The target was a TssQ family T6SS-associated lipoprotein from Ottowia, possibly just one domain of it: MYAEGLRLYRAGRYDEAIARFAAVQAPTALRVQALKHTAFSYCVTNRLPSCQRAFQDALALAPGFRLSKAERGHPVWGPVFDKALLQSQPARRRR

The starting antibody Fv, numbered sequentially along each chain, was: VH: EVQLVQSGAEVKKPGESLRISCKGSGYNFNDYYMEWVRQMPGKGLEWMGDILPDLNVINYSPSFQGHVTISADKSISTAYLQWSSLKASDTAMYYCARNDVRRPIGMDYWGQGTLVTVSS VL: DIVMTQTPLSLPVTPGEPASISCKSSQSLFFSEFNINFLTWYLQKPGQSPQLLIYWASNRYSGVPDRFSGSGSGTDFTLKISRVEAEDVGVYYCQNIVDDPGTFGQGTKLEIK

Backbone model:
């Protein structure tokens, strides 16, 4: 399921990729990667609230989850991830 | 004009604490990682870690995790590298450098370096 | 961690001759989303801070002479100097800027022989 989702994602078939990533529930490390690419897929199709939610879900499962420097440079999902990360931090968290 | 100005050279003994600084000017401090690089005498460059001051997000190389502390004070556009207990093997040149968060091309501006000498 | 391996580590060159430095990464630095290889080359001249030469594998940084060129993709990258000048002496480093840690190669010391 993850490998199929990634293939669809790389082919630009984002809705199909999201459906495949949704089926990835274990192990936790793989689920986090599926949620990352789900967020990427939402962000590049201009579904920013869904993009942010997927990053938030990844951070809830793995508080240490981060984008790489290369990934964080993306003009759309980079800022959305930064917002999700700021909201997940206990000392800065607001409702 | 972009500048990174580091604090002056330090001579210390093993077990002492130290904090060195890197002040950025001529750019938006919050738009850049501040990165720290060690160069031991006669050796190559080693990435130590970085900070994104806007979010206070800090990453360490595994080799330096727990030995150094990276921090920043964005109100004065300054990043810090700190040791609680220096070792003789910490004798090195320490550089700060910036890297654009939104356009990551690498370290485009470097500080002049801070020479730290740790000897008994 | 991505391991960056440079060859050669020492490069004596006759002035006016070309030079070539190889950098290999343990993992691909290519991101198809951007069509970018996140590989950067630096030069550290004697007694100086490092300076950026080439970013994204093949782009010259502002002020870098056109005798410097970068090429390669994925895991294999090359820095070339078409005609070495005396001012080109120093240590050349490649760095991945994909990962944390963004690791450096070991360095290649270029000297005039």

Every structure and effect on binding here was computed rather than measured, with each verdict resting on how a predicted interface was rated.

The first variant was VL F31→M, in CDR-L1, where the phenylalanine lay against target A70 and E71. The replacement was predicted to be harmless but brought no gain, so the starting design remained the parent. Methionine kept the contact with A70 and gave up E71, which suggested that covering the small alanine was the main job here and that a flexible hydrophobic chain could do it too.

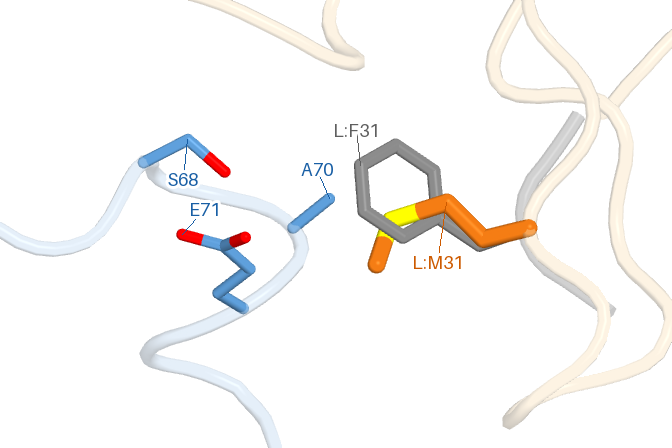
VL F31→M is shown with the old side chain in gray, the new one in orange, and target S68, A70 and E71 in blue. These views use one predicted model apiece and draw its polar contacts as dashes; the text follows the consensus of the predictions, so the two can differ.

VH V57→I changed a CDR-H2 valine that only grazed target R66, R72 and L85. This variant underperformed in silico and was dropped. Isoleucine, one carbon larger, made firmer contact with L85, so the contacts alone did not explain the decline. Extra hydrophobic contact was no guarantee of a better interface.

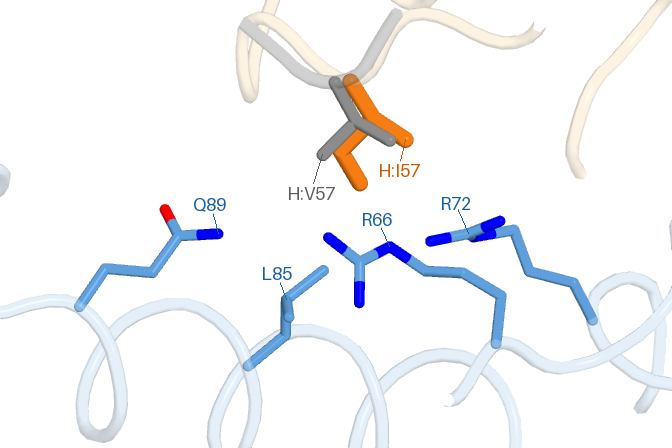
VH V57→I is shown with target R66, R72, L85 and Q89.

In CDR-H3, VH R102→S replaced an arginine that made only glancing contact with target G73. Predicted affinity decreased sharply, and the arginine stayed. The variant could not be placed on the target with confidence, leaving no new contacts to inspect. The long, charged side chain presumably contributed more than its faint contact in the parent suggested.

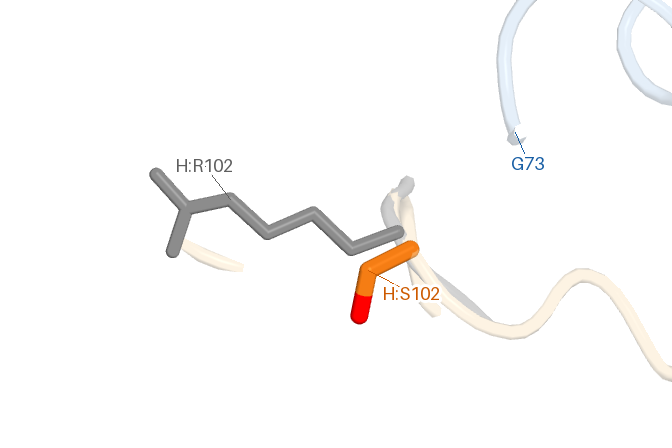
VH R102→S appears beside target G73.

Next came VL I97→M, at a CDR-L3 position on the fringe of target K69 and A70. The predicted effect was negative, and the parent was retained. Methionine brushed the same two residues just as lightly, so the contacts offered no explanation. One possibility was that the stiffer, beta-branched isoleucine helped hold the loop in shape for its neighbours VL V98 and D100, both of which engaged target K69.

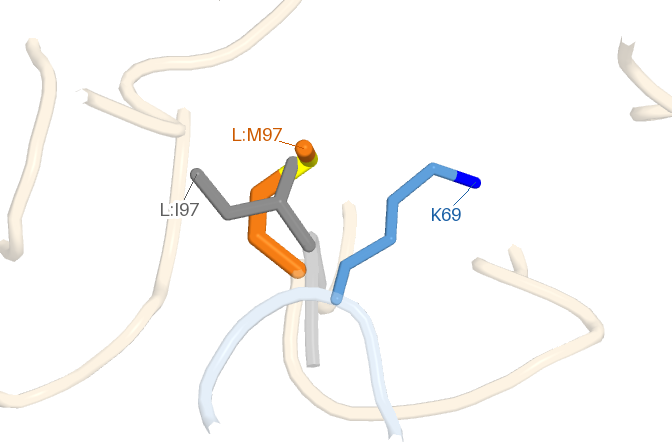
VL I97→M is drawn next to target K69.

VL F34→L exchanged a CDR-L1 ring that rested on target A70, G73 and H74 for a smaller aliphatic side chain. The modelled interface improved, and this variant became the parent. Leucine retained only the contact with H74, so the gain did not come from touching more residues. It may have fitted more comfortably than a rigid ring over this stretch, where alanine and glycine left the target's backbone close to the surface.

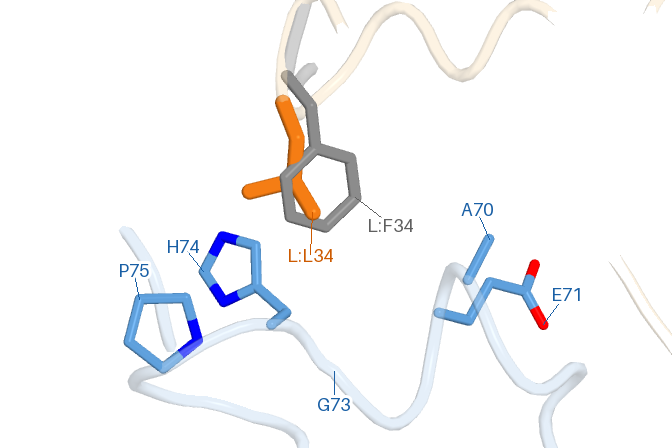
VL F34→L is shown among target A70, E71, G73, H74 and P75.

On that background, VL D100→G removed a CDR-L3 aspartate that formed a salt bridge with target K69. The replacement was predicted to be very harmful and was discarded. No reliable bound arrangement emerged for the variant. In the starting design, this aspartate had joined VH E35 and VH D50 in an acidic cluster around the lysine. Glycine probably weakened that cluster, and its backbone freedom may also have loosened the loop.

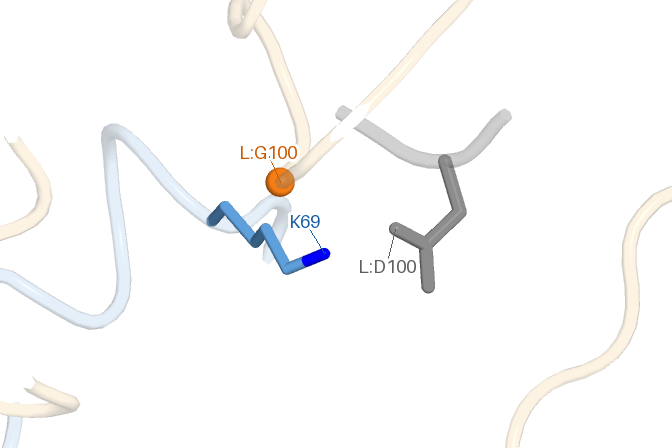
VL D100→G is shown near target K69, with the variant laid onto the parent's pose.

VH L55→A shortened a CDR-H2 leucine that sat against target D82 and L86. The modelled interface deteriorated badly, so leucine was kept. Alanine lost both contacts and instead made a backbone hydrogen bond to target Q89. Elsewhere, VH V57 settled against target R66, and VH K74 came close to the similarly charged target R92. A methyl group was probably too small to reach the helix as leucine had, and the resulting adjustment may have added electrostatic repulsion.

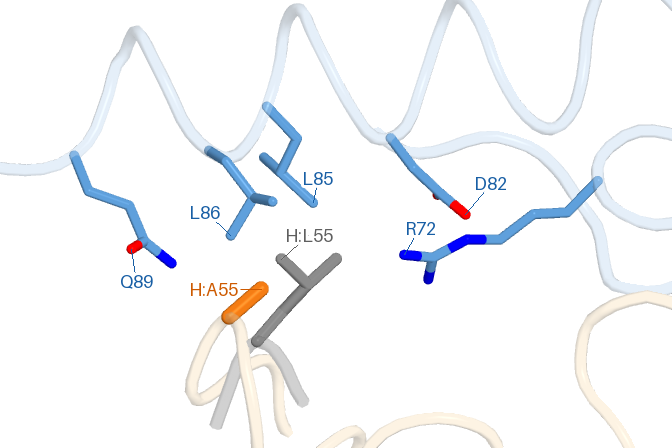
VH L55→A appears with target R72, D82, L85, L86 and Q89.

VL F38→Y added a hydroxyl to a CDR-L1 ring in contact with target A70. Predicted affinity increased, and the replacement joined VL F34→L in the new parent. Tyrosine lay on A70 just as phenylalanine had, with no hydrogen bond of its own to the target, so the reason was not evident from its contacts. It may have preserved the useful aromatic face while offering a more polar edge to solvent or neighbouring loops.

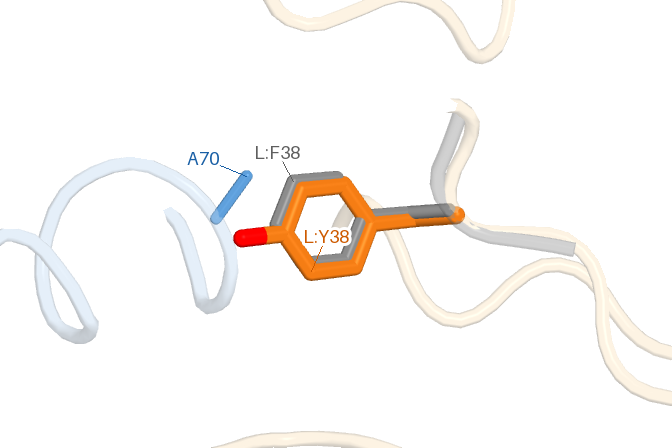
VL F38→Y is drawn beside target A70.

In CDR-H1, VH N28→T altered an asparagine that had no consistent contact with the target. The predicted effect was neutral, and the parent did not change. Threonine found no lasting partner either. The position apparently lay far enough from the interface for one small polar residue to stand in for another.

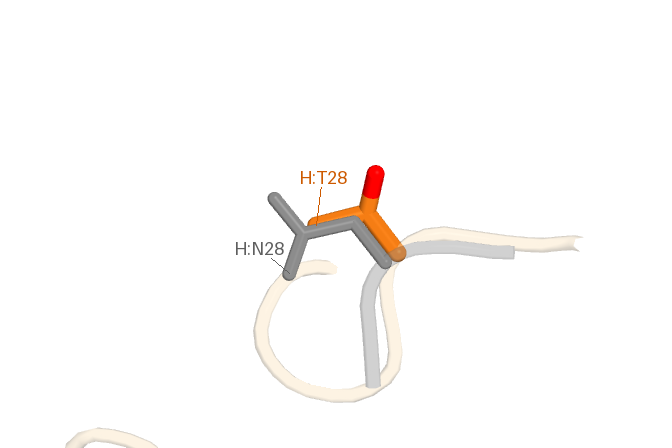
VH N28→T is shown with no target residue close enough to draw.

VH L55→K put a positive charge in place of the CDR-H2 leucine that leaned on target D82 and L86. The variant underperformed the parent in silico and was set aside. Lysine formed no salt bridge with D82 and lay against target L85 instead, while VL V98 gained a backbone hydrogen bond to target S68. Together with the alanine result, this suggested a need for leucine's branched hydrophobic bulk, which the slender aliphatic stem of lysine could only partly supply.

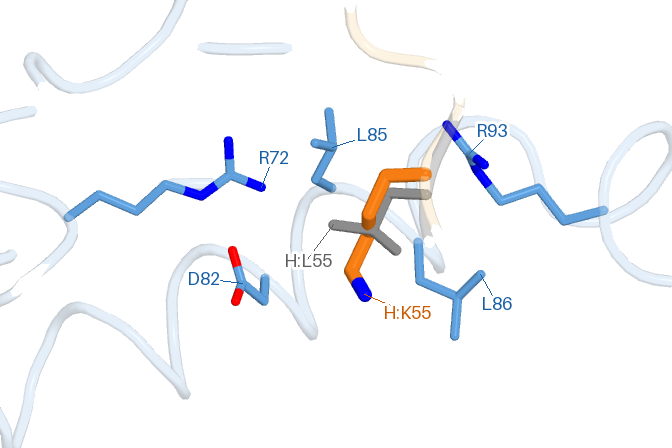
VH L55→K is shown with target R72, D82, L85, L86 and R93.

VL E33→M replaced a CDR-L1 glutamate that hydrogen-bonded to target Y9 and nestled against both Y9 and W77. This was predicted to be harmful, and glutamate stayed. Methionine still touched both aromatic residues, but the hydrogen bond was gone. The likely lesson was that a side chain of similar length could reproduce the packing, while a thioether was a poor substitute for a carboxylate as a partner for tyrosine.

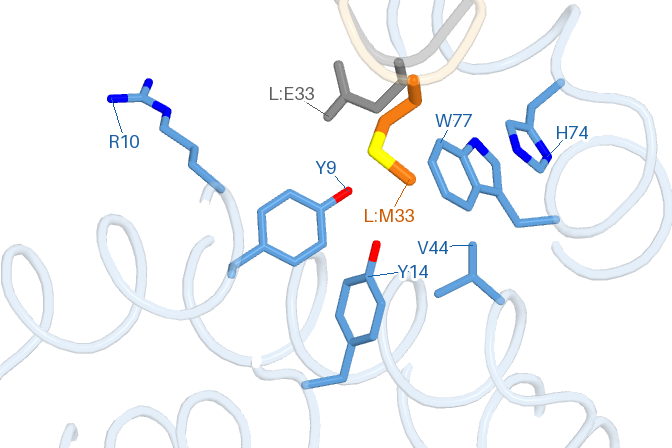
VL E33→M appears among target Y9, R10, Y14, V44, H74 and W77.

VH N99→Y introduced an aromatic ring at a CDR-H3 position where asparagine just skimmed target K69. The predicted effect was strongly negative, and the variant went no further. Tyrosine pressed against K69, while VL D99 lost its contact with target S68. The ring probably crowded the acidic site that held the lysine, shifting the target relative to CDR-L3.

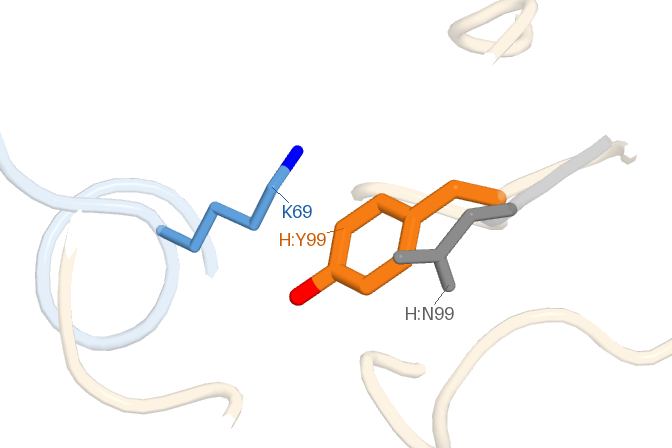
VH N99→Y is drawn with target K69.

VL V98→L changed a CDR-L3 residue whose backbone, in this parent, hydrogen-bonded to the backbones of target K69 and A70. Predicted affinity was essentially unchanged, so valine was retained. Leucine kept the bond to A70, though not the one to K69. Because this position worked through its main chain, the exact aliphatic side chain seemed to matter little.

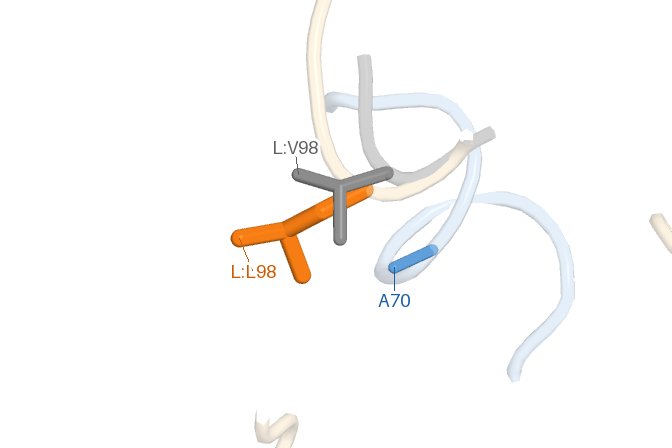
VL V98→L is shown next to target A70.

VL Y38→I swapped the CDR-L1 tyrosine covering target A70 for a beta-branched aliphatic residue. The modelled interface deteriorated severely, and tyrosine remained in the parent. Isoleucine still reached A70, but the backbone hydrogen bond between VL V98 and that alanine disappeared. Since both phenylalanine and tyrosine had fared better, a flat ring here probably helped seat this part of the target against CDR-L3.

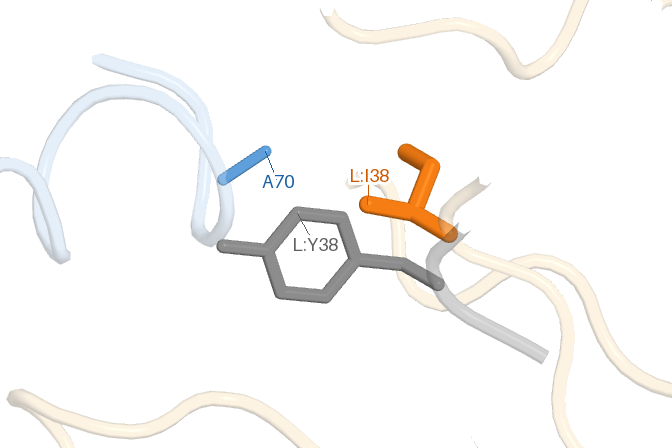
VL Y38→I appears alongside target A70.

VL F31→W enlarged the CDR-L1 ring that lay on target A70 and E71. The variant underperformed by a wide margin in silico and was not adopted. Tryptophan kept both contacts and extended to target H74 and W77, which were already partners of VL L34 and VL E33, respectively. As methionine had been tolerated here, the likely problem was size, with the indole intruding on space that its neighbours used.

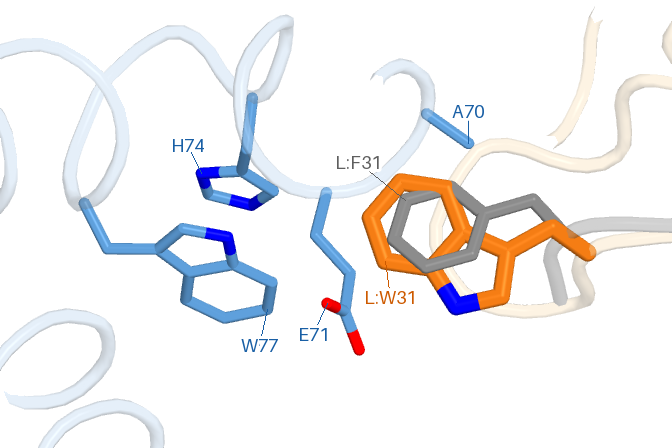
VL F31→W is shown with target A70, E71, H74 and W77.

The best design overall was VL F34→L + VL F38→Y, which far outperformed the starting Fv in silico and had a confidently predicted interface. Its sequence was: VH: EVQLVQSGAEVKKPGESLRISCKGSGYNFNDYYMEWVRQMPGKGLEWMGDILPDLNVINYSPSFQGHVTISADKSISTAYLQWSSLKASDTAMYYCARNDVRRPIGMDYWGQGTLVTVSS VL: DIVMTQTPLSLPVTPGEPASISCKSSQSLFFSELNINYLTWYLQKPGQSPQLLIYWASNRYSGVPDRFSGSGSGTDFTLKISRVEAEDVGVYYCQNIVDDPGTFGQGTKLEIK

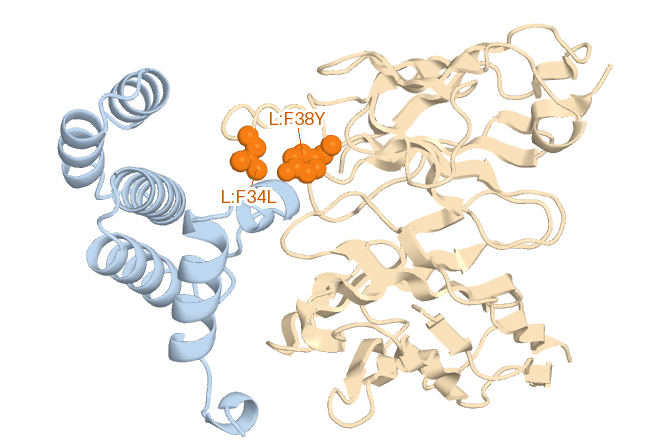
The whole final complex is shown with the target in pale blue, the binder in pale orange, and the side chains that differ from the start as orange spheres.

Taken together, the predictions favored a binder built around target K69 and A70. In the final model, the lysine formed salt bridges with VH E35, VH D50 and VL D100, with VH Y33 lying alongside, although only VL D100 among these was tested. The alanine was best served by an aromatic ring at VL 38, preferably tyrosine, and a moderately sized hydrophobic residue at VL 31, either phenylalanine or methionine. VL 98 supplied backbone hydrogen bonding to the same segment and accepted valine or leucine.

Around that core, the predictions favored leucine at VL 34 against target H74, a hydrogen-bonding glutamate at VL 33 for target Y9, and leucine at VH 55 against target D82 and L86. They also favored arginine at VH 102. In the final model it formed a salt bridge with target D82, rested on P79 and hydrogen-bonded to the backbone of R72 despite their like charges, which may explain why serine had fared so poorly.

The changes to avoid, by these predictions, were stripping charge from the K69 site, forcing large rings into VH 99 or VL 31, removing the ring at VL 38, and shrinking or charging VH 55. Even conservative replacements at the lightly contacting VH V57 and VL I97 were unfavorable. Several variants gained contacts and still lost predicted affinity, so this target appeared to reward side chains of well-matched size and chemistry over those that simply touched more of it.